An acidic surface interspersed with hydrophobic side chains poses a chemical problem: a binder must cover the greasy patches without stranding the charges beside them. The target here, a SUKH-4 immunity protein from an unclassified Streptomyces, presented such a surface, built mostly from helices with adjoining strands and loops.

Target sequence: MQWAFGVEPDTGKVYYVLPGGEAWFANSSIDLWLQTLHHYGRYVSESPILNDPDEHEDEALAELRELAKELKEIDPPAFEGYVGFIWAEFLERWLW

Starting antibody Fv: VH: QVQLQQSGAELVKPGASVKLSCKASGYRSTEGSMNWVRQRPEQGLEWIGWIQPIIDDTQYNEKFKGKATLTTDTSSSTAYMQLSRLTSEDSAVYFCARMERLYLVFYWGQGTLVTVSA VL: DIVMTQSPATLSVTPGDRVSLSCRASQSVGSLLHWYQQKSHESPRLLIKYASTRDSGIPSRFSGSGSGSDFTLSINSVEPEDVGVYYCQNDAQYPLTFGAGTKLELK

This is the structural model for those sequences.
Amino acid sequence: MQWAFGVEPDTGKVYYVLPGGEAWFANSSIDLWLQTLHHYGRYVSESPILNDPDEHEDEALAELRELAKELKEIDPPAFEGYVGFIWAEFLERWLW
Amino acid sequence: QVQLQQSGAELVKPGASVKLSCKASGYRSTEGSMNWVRQRPEQGLEWIGWIQPIIDDTQYNEKFKGKATLTTDTSSSTAYMQLSRLTSEDSAVYFCARMERLYLVFYWGQGTLVTVSA
Amino acid sequence: DIVMTQSPATLSVTPGDRVSLSCRASQSVGSLLHWYQQKSHESPRLLIKYASTRDSGIPSRFSGSGSGSDFTLSINSVEPEDVGVYYCQNDAQYPLTFGAGTKLELK
Repeated sequence: MQWAFGVEPDTGKVYYVLPGGEAWFANSSIDLWLQTLHHYGRYVSESPILNDPDEHEDEALAELRELAKELKEIDPPAFEGYVGFIWAEFLERWLW
Repeated sequence: QVQLQQSGAELVKPGASVKLSCKASGYRSTEGSMNWVRQRPEQGLEWIGWIQPIIDDTQYNEKFKGKATLTTDTSSSTAYMQLSRLTSEDSAVYFCARMERLYLVFYWGQGTLVTVSA
Repeated sequence: DIVMTQSPATLSVTPGDRVSLSCRASQSVGSLLHWYQQKSHESPRLLIKYASTRDSGIPSRFSGSGSGSDFTLSINSVEPEDVGVYYCQNDAQYPLTFGAGTKLELK
């Protein structure tokens, strides 16, 4: 994986960093990033539907939409505007 | 392999509306984000907007607010664009495209020709 | 809006020529710039992503360079199949914007 999370020291914001040094906003703080990551990881690891999406495509989309709402409640800026795509794209990959 | 299949050509009169469709095809549903792009004759590409059904978000190029309305139908894996109050300036090929920034996935539909003629 | 300015508008070439196509952004886009090729009556085809990375299946004669606001697409030995229009695209902010294109044609 050529991407990694990092913290901007002046603001405490968390970014997803490209190999060339370009960075995409991910989360408002380390604390909110950890909460987001923990909730995401627990939800997907415990979901029989997301762990077998080929047989459950409609249900997988419904669960991803629900998870997205829950993650927005944790850190709303992570899902707003041009920069709010990192977690949305992580969620989208489960449909592949 | 994911493919984007767009609806067929449209010939419409000024003042009418048209609803274009873009269906993701493949074994898995690909109902994720979708971009729409206009290309007028002998002109370049113009981004119209983007819709993301997972997060219920839609973004429009300001030029197309009031002209274009983006929607999705999750049960059919289909994205739609409605163009309203058509004029001859709206005659163009309209593409749908998946443009994932994180995963560098770029798929384009074949385009739909819309001709607005009196 | 970030304005993408491409030059030249048209480039007439002979197969085997080395060519360079310019794209300039009205403000810095970092490396968030993509290049497309569009042949007549076809959809755009991604060539170069993030300024310098070739997409899968793109011939090695295509290369991209630049960062910030000044970018170049190079074709080191043009082939007849390369005829078409080349677009650069801003991916740094909404709205996503394209240059007006450079038409590559044979003499």

Residues are numbered sequentially along each chain, rather than by an antibody convention. All structures and effects below were computed, and none was confirmed by experiment. Each trial was compared with the baseline, the best design up to that point.

## Trial 1: Proline in CDR-H3

Heavy-chain R101P was predicted to diminish binding sharply. Arg101 had packed against the target's Tyr82 and Phe85, hydrogen-bonded to Tyr82, and used its backbone to bond with Glu89. Proline lacks both the long side chain and the backbone NH, so it could have disrupted either role. The variant could not be placed reliably on the target, leaving its contacts unknown.

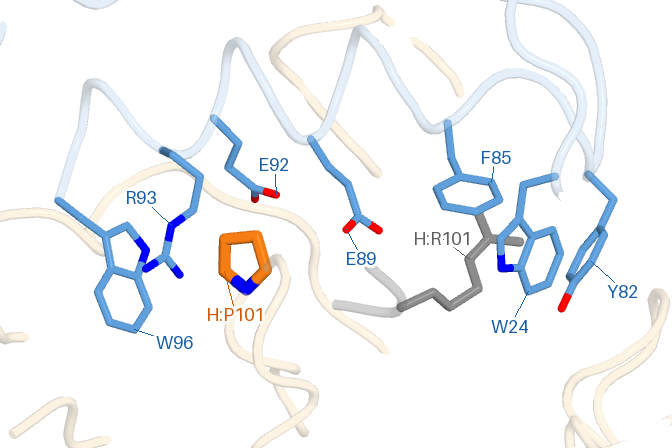
Heavy-chain R101P laid onto the earlier pose near Tyr82, Phe85 and Glu89, with the old side chain gray, the new one orange and target residues blue. Here and below, any dashes link polar atoms that lie close in one sampled model; the text goes by what most predictions agree on, which may be fewer bonds.

## Trial 2: An acid in CDR-H2

A large loss of binding was predicted for heavy-chain I55E. Ile55 had rested on the target's Phe79 and Ala88, whereas glutamate kept only Phe79 and found no charged partner. Placing a carboxylate against this nonpolar patch probably cost more than new packing elsewhere could repay.

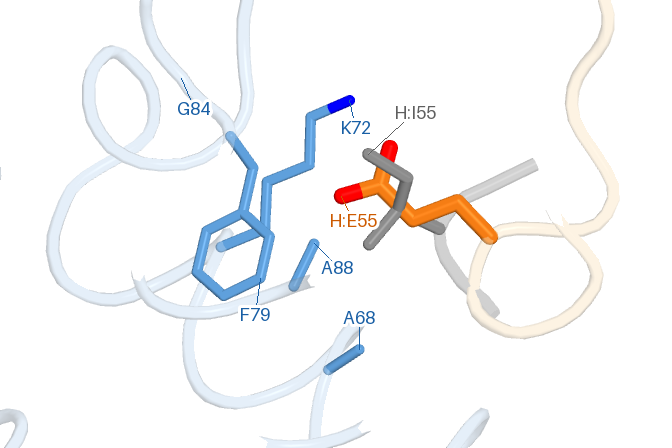
Heavy-chain I55E beside the target's Phe79 and Ala88.

## Trial 3: Methionine at position 57

Heavy-chain D57M left predicted binding essentially unchanged. Asp57 had made no lasting contact, and methionine reached the target's Glu80 and Gly81. However, neighboring heavy-chain Asp56 lost its salt bridge to the target's Arg65, so gains and losses may have canceled. The starting design remained the baseline.

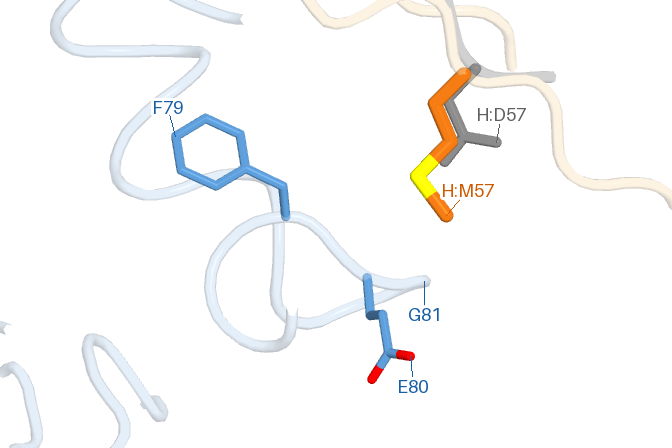
Heavy-chain D57M near the target's Phe79, Glu80 and Gly81.

## Trial 4: Valine at position 102

Heavy-chain L102V was predicted to boost binding and was carried forward. Like leucine, valine touched the target's Tyr16 and Glu89 and made a backbone hydrogen bond to Glu89, but it traded Phe90 for Phe85. Heavy-chain Tyr103 picked up Phe90 instead, while Arg101 lost its bond to the backbone of the target's Tyr82. The shorter, branched side chain may have let the loop settle more snugly.

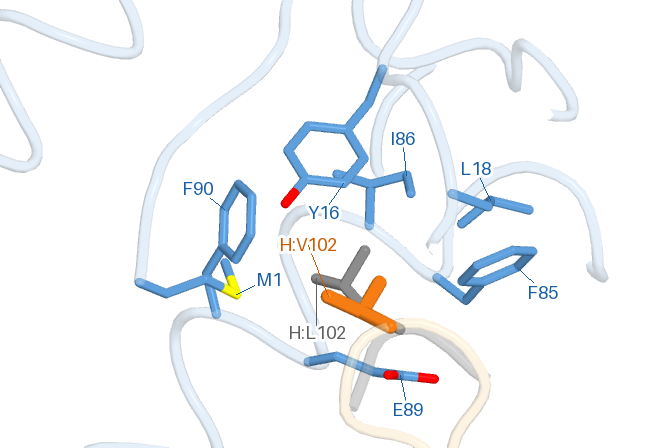
Heavy-chain L102V among the target's Tyr16, Phe85, Glu89 and Phe90.

## Trial 5: Position 101 beside valine

On the new baseline, heavy-chain R101P was predicted to diminish binding. Arginine's contacts with the target's Tyr82, Phe85 and Glu89 disappeared, and proline only grazed Tyr16 and Arg93. The antibody shifted, bringing heavy-chain Glu31 close to the like-charged target Glu92. Arg101 thus appeared to help hold the whole pose in place.

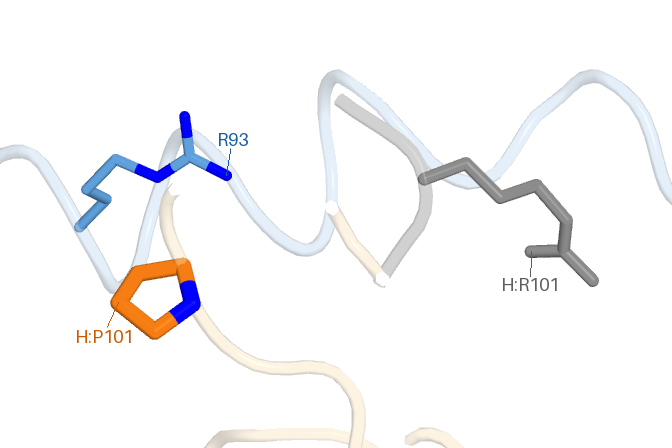
Heavy-chain R101P near the target's Arg93, with the old binder laid onto the new pose.

## Trial 6: An aromatic ring at position 104

Predicted binding fell with heavy-chain L104F. Both leucine and phenylalanine lay against the target's Pro19, so the larger ring reached no new partner. Some packing was even gained elsewhere, and the contacts did not explain the decline.

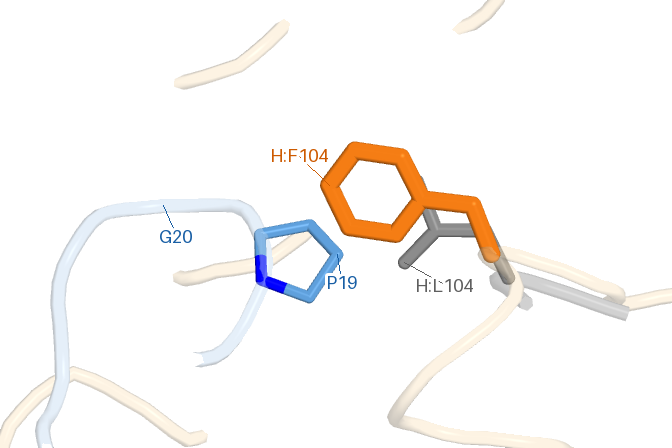
Heavy-chain L104F next to the target's Pro19 and Gly20.

## Trial 7: Exchanging basic residues

Heavy-chain R98K was predicted to boost binding, and it joined L102V in the baseline. Arg98 had formed a salt bridge with the target's Glu92 in the starting design, but after L102V it merely leaned on Trp96. Lysine restored the bridge. Since both residues are positive, the benefit probably came from where the shorter side chain placed its charge.

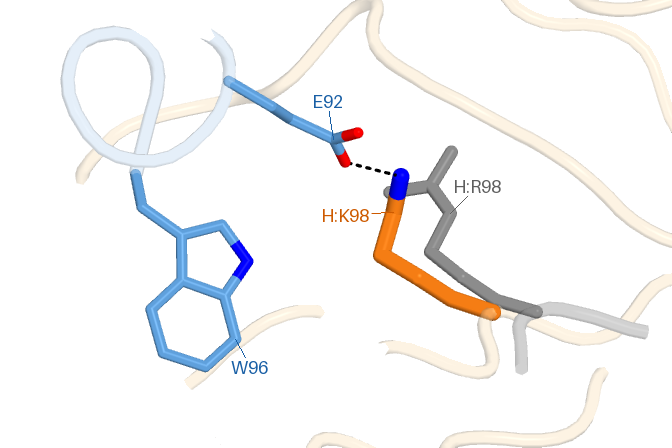
Heavy-chain R98K with the target's Glu92 and Trp96.

## Trial 8: A positive charge in CDR-L1

Light-chain L32K made little difference to predicted binding and was set aside. Lysine preserved leucine's packing on the target's Glu22 and Trp24, adding a salt bridge to Glu22 and a hydrogen bond to the Ala23 backbone. Against that, light-chain Ser31 lost its backbone bond to Glu22, and CDR-H3 gave up contacts with the target's Phe85 and Pro19. These losses may have offset the new charge pair.

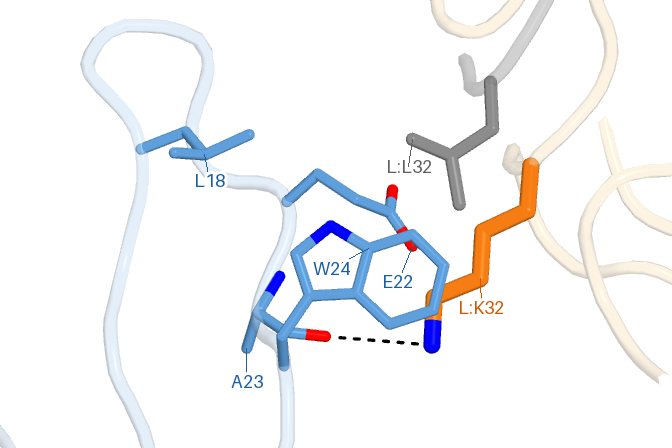
Light-chain L32K against the target's Glu22, Ala23 and Trp24.

## Trial 9: Tyrosine in CDR-H1

With heavy-chain E31Y, predicted binding held about level, and the baseline stood. Glu31 had packed on the target's Leu61, while tyrosine only brushed Leu61 and Leu95. An aromatic ring might seem a natural match for leucines, but this one apparently never lay close enough to profit.

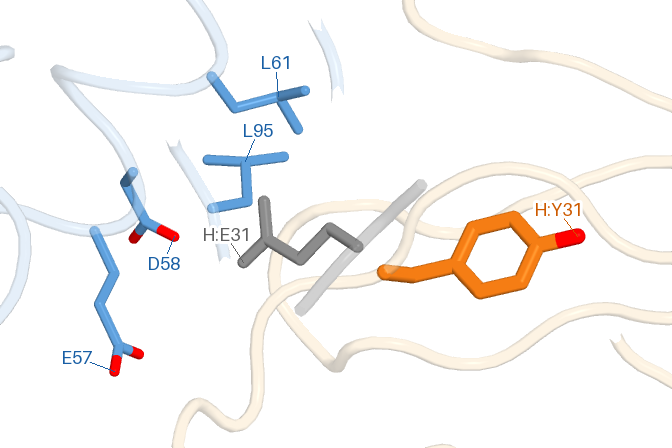
Heavy-chain E31Y near the target's Leu61 and Leu95.

## Trial 10: From acid to amide

Heavy-chain E100Q was predicted to be roughly neutral for binding and was not kept. Glu100 had sat near the target's Glu89 and Glu92, an apparently repulsive arrangement. Glutamine removed the charge, retained the packing on Glu89 and hydrogen-bonded to Glu92. The contacts offered no clear reason why this tidier chemistry brought no gain.

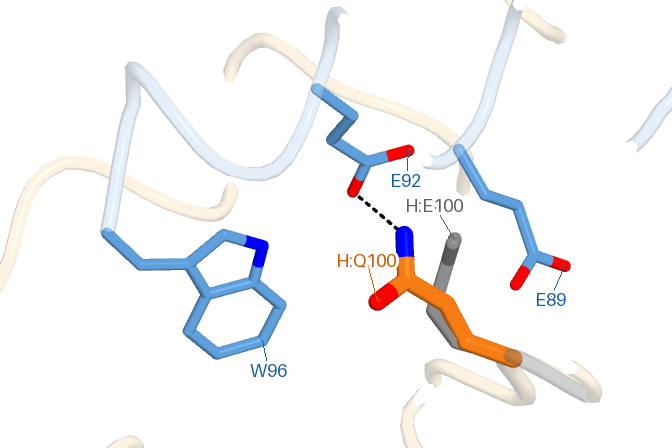
Heavy-chain E100Q beside the target's Glu89 and Glu92.

## Trial 11: Alanine at position 101

Heavy-chain R101A was predicted to diminish binding. The links to the target's Tyr82, Phe85 and Glu89 vanished, the antibody moved, and alanine made only glancing contact with Tyr16, Phe90 and Arg93. Unlike proline, alanine keeps its backbone NH. That both were unfavorable suggested that the arginine side chain itself mattered in this pose.

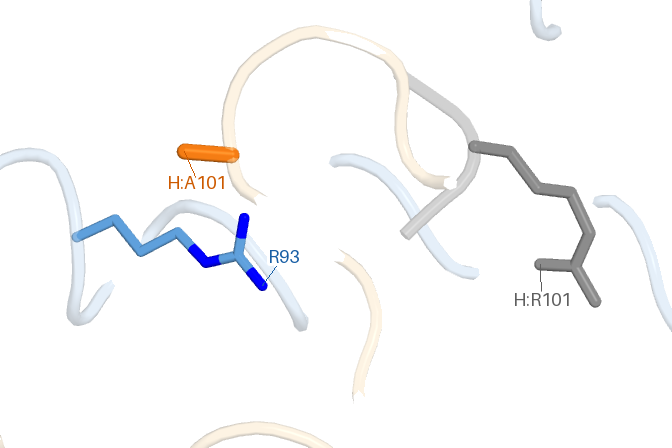
Heavy-chain R101A near the target's Arg93, with the old binder laid onto the new pose.

## Trial 12: Lysine at position 103

Heavy-chain Y103K was predicted to diminish binding severely. Tyr103 had spread across the target's Glu89, Phe90 and Arg93, whereas lysine scarcely reached Glu89, Arg93 or Trp96 and formed no salt bridge. Neighboring CDR-H3 residues also lost packing. The broad ring probably provided support that a thin, flexible chain could not, even with an acid nearby.

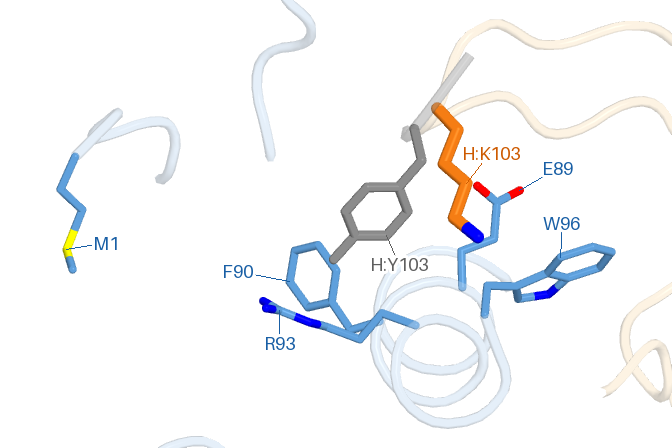
Heavy-chain Y103K among the target's Glu89, Phe90, Arg93 and Trp96.

## Trial 13: Edits to CDR-H1, CDR-L1 and CDR-L3

Heavy-chain G32P together with light-chain L32K/Y94W was predicted to boost binding, and all three edits were carried forward. Heavy-chain Pro32, like glycine before it, hardly met the target's Glu92, though it may have stiffened its loop. Light-chain Lys32 again bonded to the target's Glu22 and Ala23, and Trp94 extended tyrosine's coverage of target Tyr82 to Gly81.

The pose also shifted. Heavy-chain Met99 came to rest on the target's Phe85 and Glu89, and heavy-chain Glu100 moved away from Glu89. No single edit could be credited, particularly as L32K alone had been neutral.

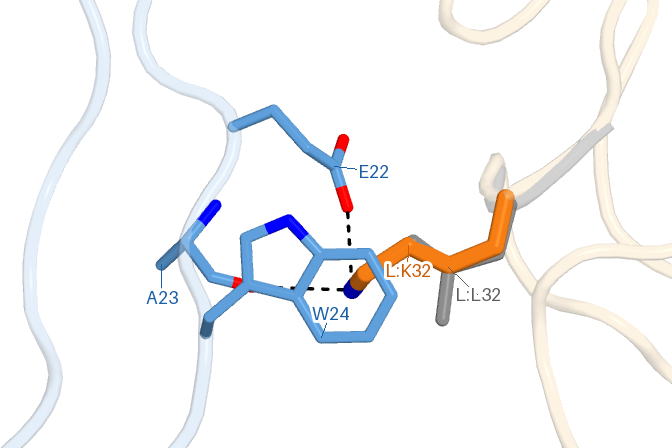
Light-chain L32K with the target's Glu22, Ala23 and Trp24, the old binder laid onto the new pose.

## Trial 14: Edits to CDR-H2 and CDR-H3

Weaker binding was predicted for heavy-chain I54L/D56E/Y103E. Leu54 kept isoleucine's contacts with the target's Leu64, Leu91 and Glu92 and added Arg65, but Glu56 lost the salt bridge that aspartate had made to Arg65. Heavy-chain Tyr103 had lain on the target's Pro19 in the shifted pose, and its replacement only skimmed Leu18. The broken bridge and the missing ring were both plausible causes, which this trial could not separate.

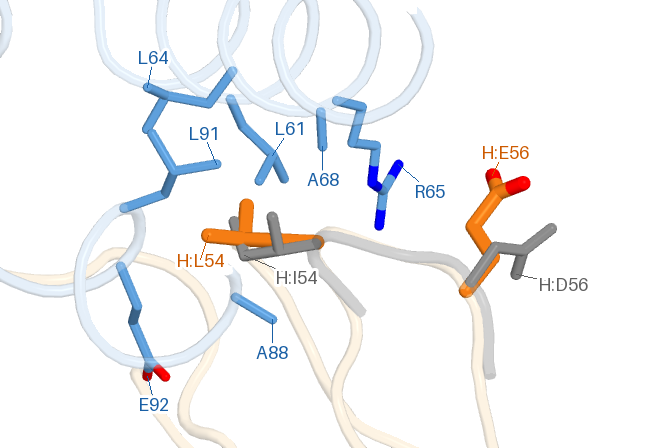
Heavy-chain I54L/D56E near the target's Leu64, Arg65, Leu91 and Glu92.

## Trial 15: Tyrosine at position 54

Heavy-chain I54Y was predicted to diminish binding. Tyrosine kept the target's Leu64 and Glu92 but exchanged Leu91 for Leu61, and heavy-chain Arg28 lost its backbone hydrogen bond with target Leu95. The ring was probably too bulky for the space isoleucine had filled between Leu64 and Leu91.

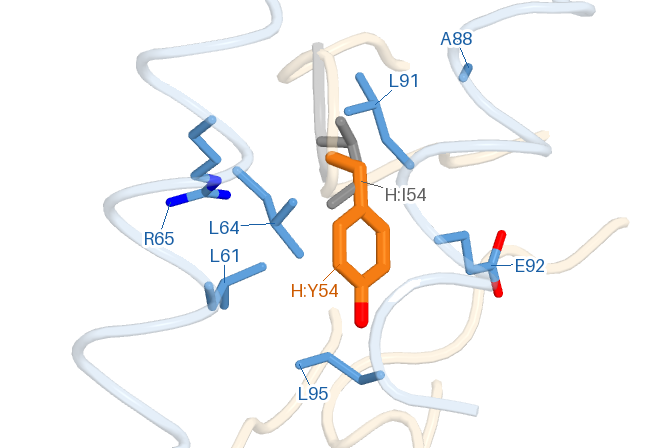
Heavy-chain I54Y among the target's Leu61, Leu64, Leu91 and Glu92.

## Trial 16: Edits to CDR-H3 and CDR-L1

Heavy-chain Y103F/L104E with light-chain K32R produced no appreciable change in predicted binding, so the baseline was retained. Phe103 left the target's Pro19 for Glu89, Phe90 and Arg93, where tyrosine had once sat. Glu104 kept leucine's contact with target Leu18 but lost Phe85. Light-chain Arg32 preserved lysine's bonds to the target's Glu22 and Ala23. The combination was tolerated, although opposing effects could have been hidden within it.

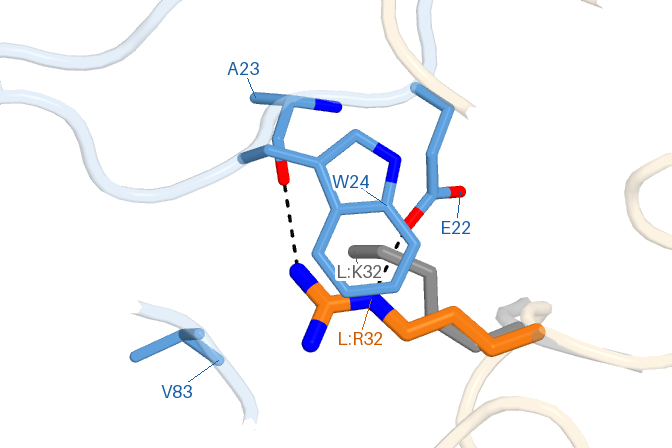
Light-chain K32R beside the target's Glu22, Ala23 and Trp24.

## What the target wants from a binder

The best design came from trial 13 and carried heavy-chain G32P/R98K/L102V and light-chain L32K/Y94W. Its interface was modelled with confidence, and it was predicted to bind far better than the starting antibody.

Final sequence: VH: QVQLQQSGAELVKPGASVKLSCKASGYRSTEPSMNWVRQRPEQGLEWIGWIQPIIDDTQYNEKFKGKATLTTDTSSSTAYMQLSRLTSEDSAVYFCAKMERVYLVFYWGQGTLVTVSA VL: DIVMTQSPATLSVTPGDRVSLSCRASQSVGSKLHWYQQKSHESPRLLIKYASTRDSGIPSRFSGSGSGSDFTLSINSVEPEDVGVYYCQNDAQWPLTFGAGTKLELK

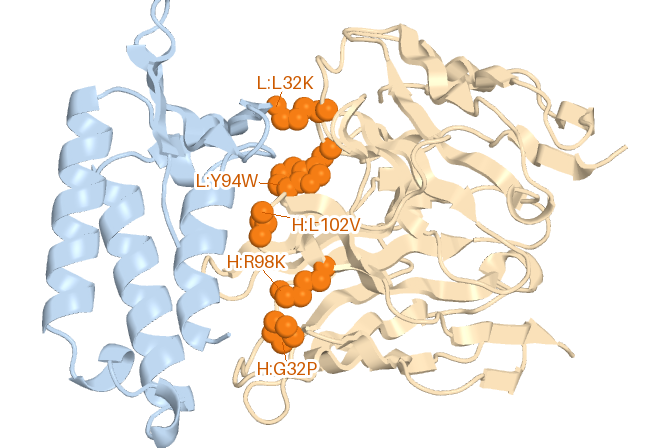
The final complex, with the target pale blue, the binder pale orange and side chains that differ from the start shown as orange spheres.

The predictions favored precisely placed polar groups around the target's Glu92: lysine at heavy-chain 98, supported by hydrogen bonds from Ser33 and Gln52. Heavy-chain Arg28 and Asp56 supplied further salt bridges, to the target's Asp54 and Arg65. Lysine or arginine at light-chain 32 could pair with target Glu22, though lysine brought no gain alone.

The nonpolar patches favored branched aliphatic side chains, with heavy-chain Ile54 against the target's Leu64 and Leu91, Ile55 against Phe79 and Ala88, and valine rather than leucine at heavy-chain 102. Aromatic rings suited heavy-chain 103 and light-chain 94, the latter covering target Tyr82. Arginine was preferred at heavy-chain 101, although it faced the target's Arg93 in the final pose and was not retested there.

On the heavy chain, the predictions argued against an acid at 55, lysine at 103, proline or alanine at 101, and bulky rings at 54 or 104. Extra contacts alone were a poor guide, because a gain at one position often came with a loss at another.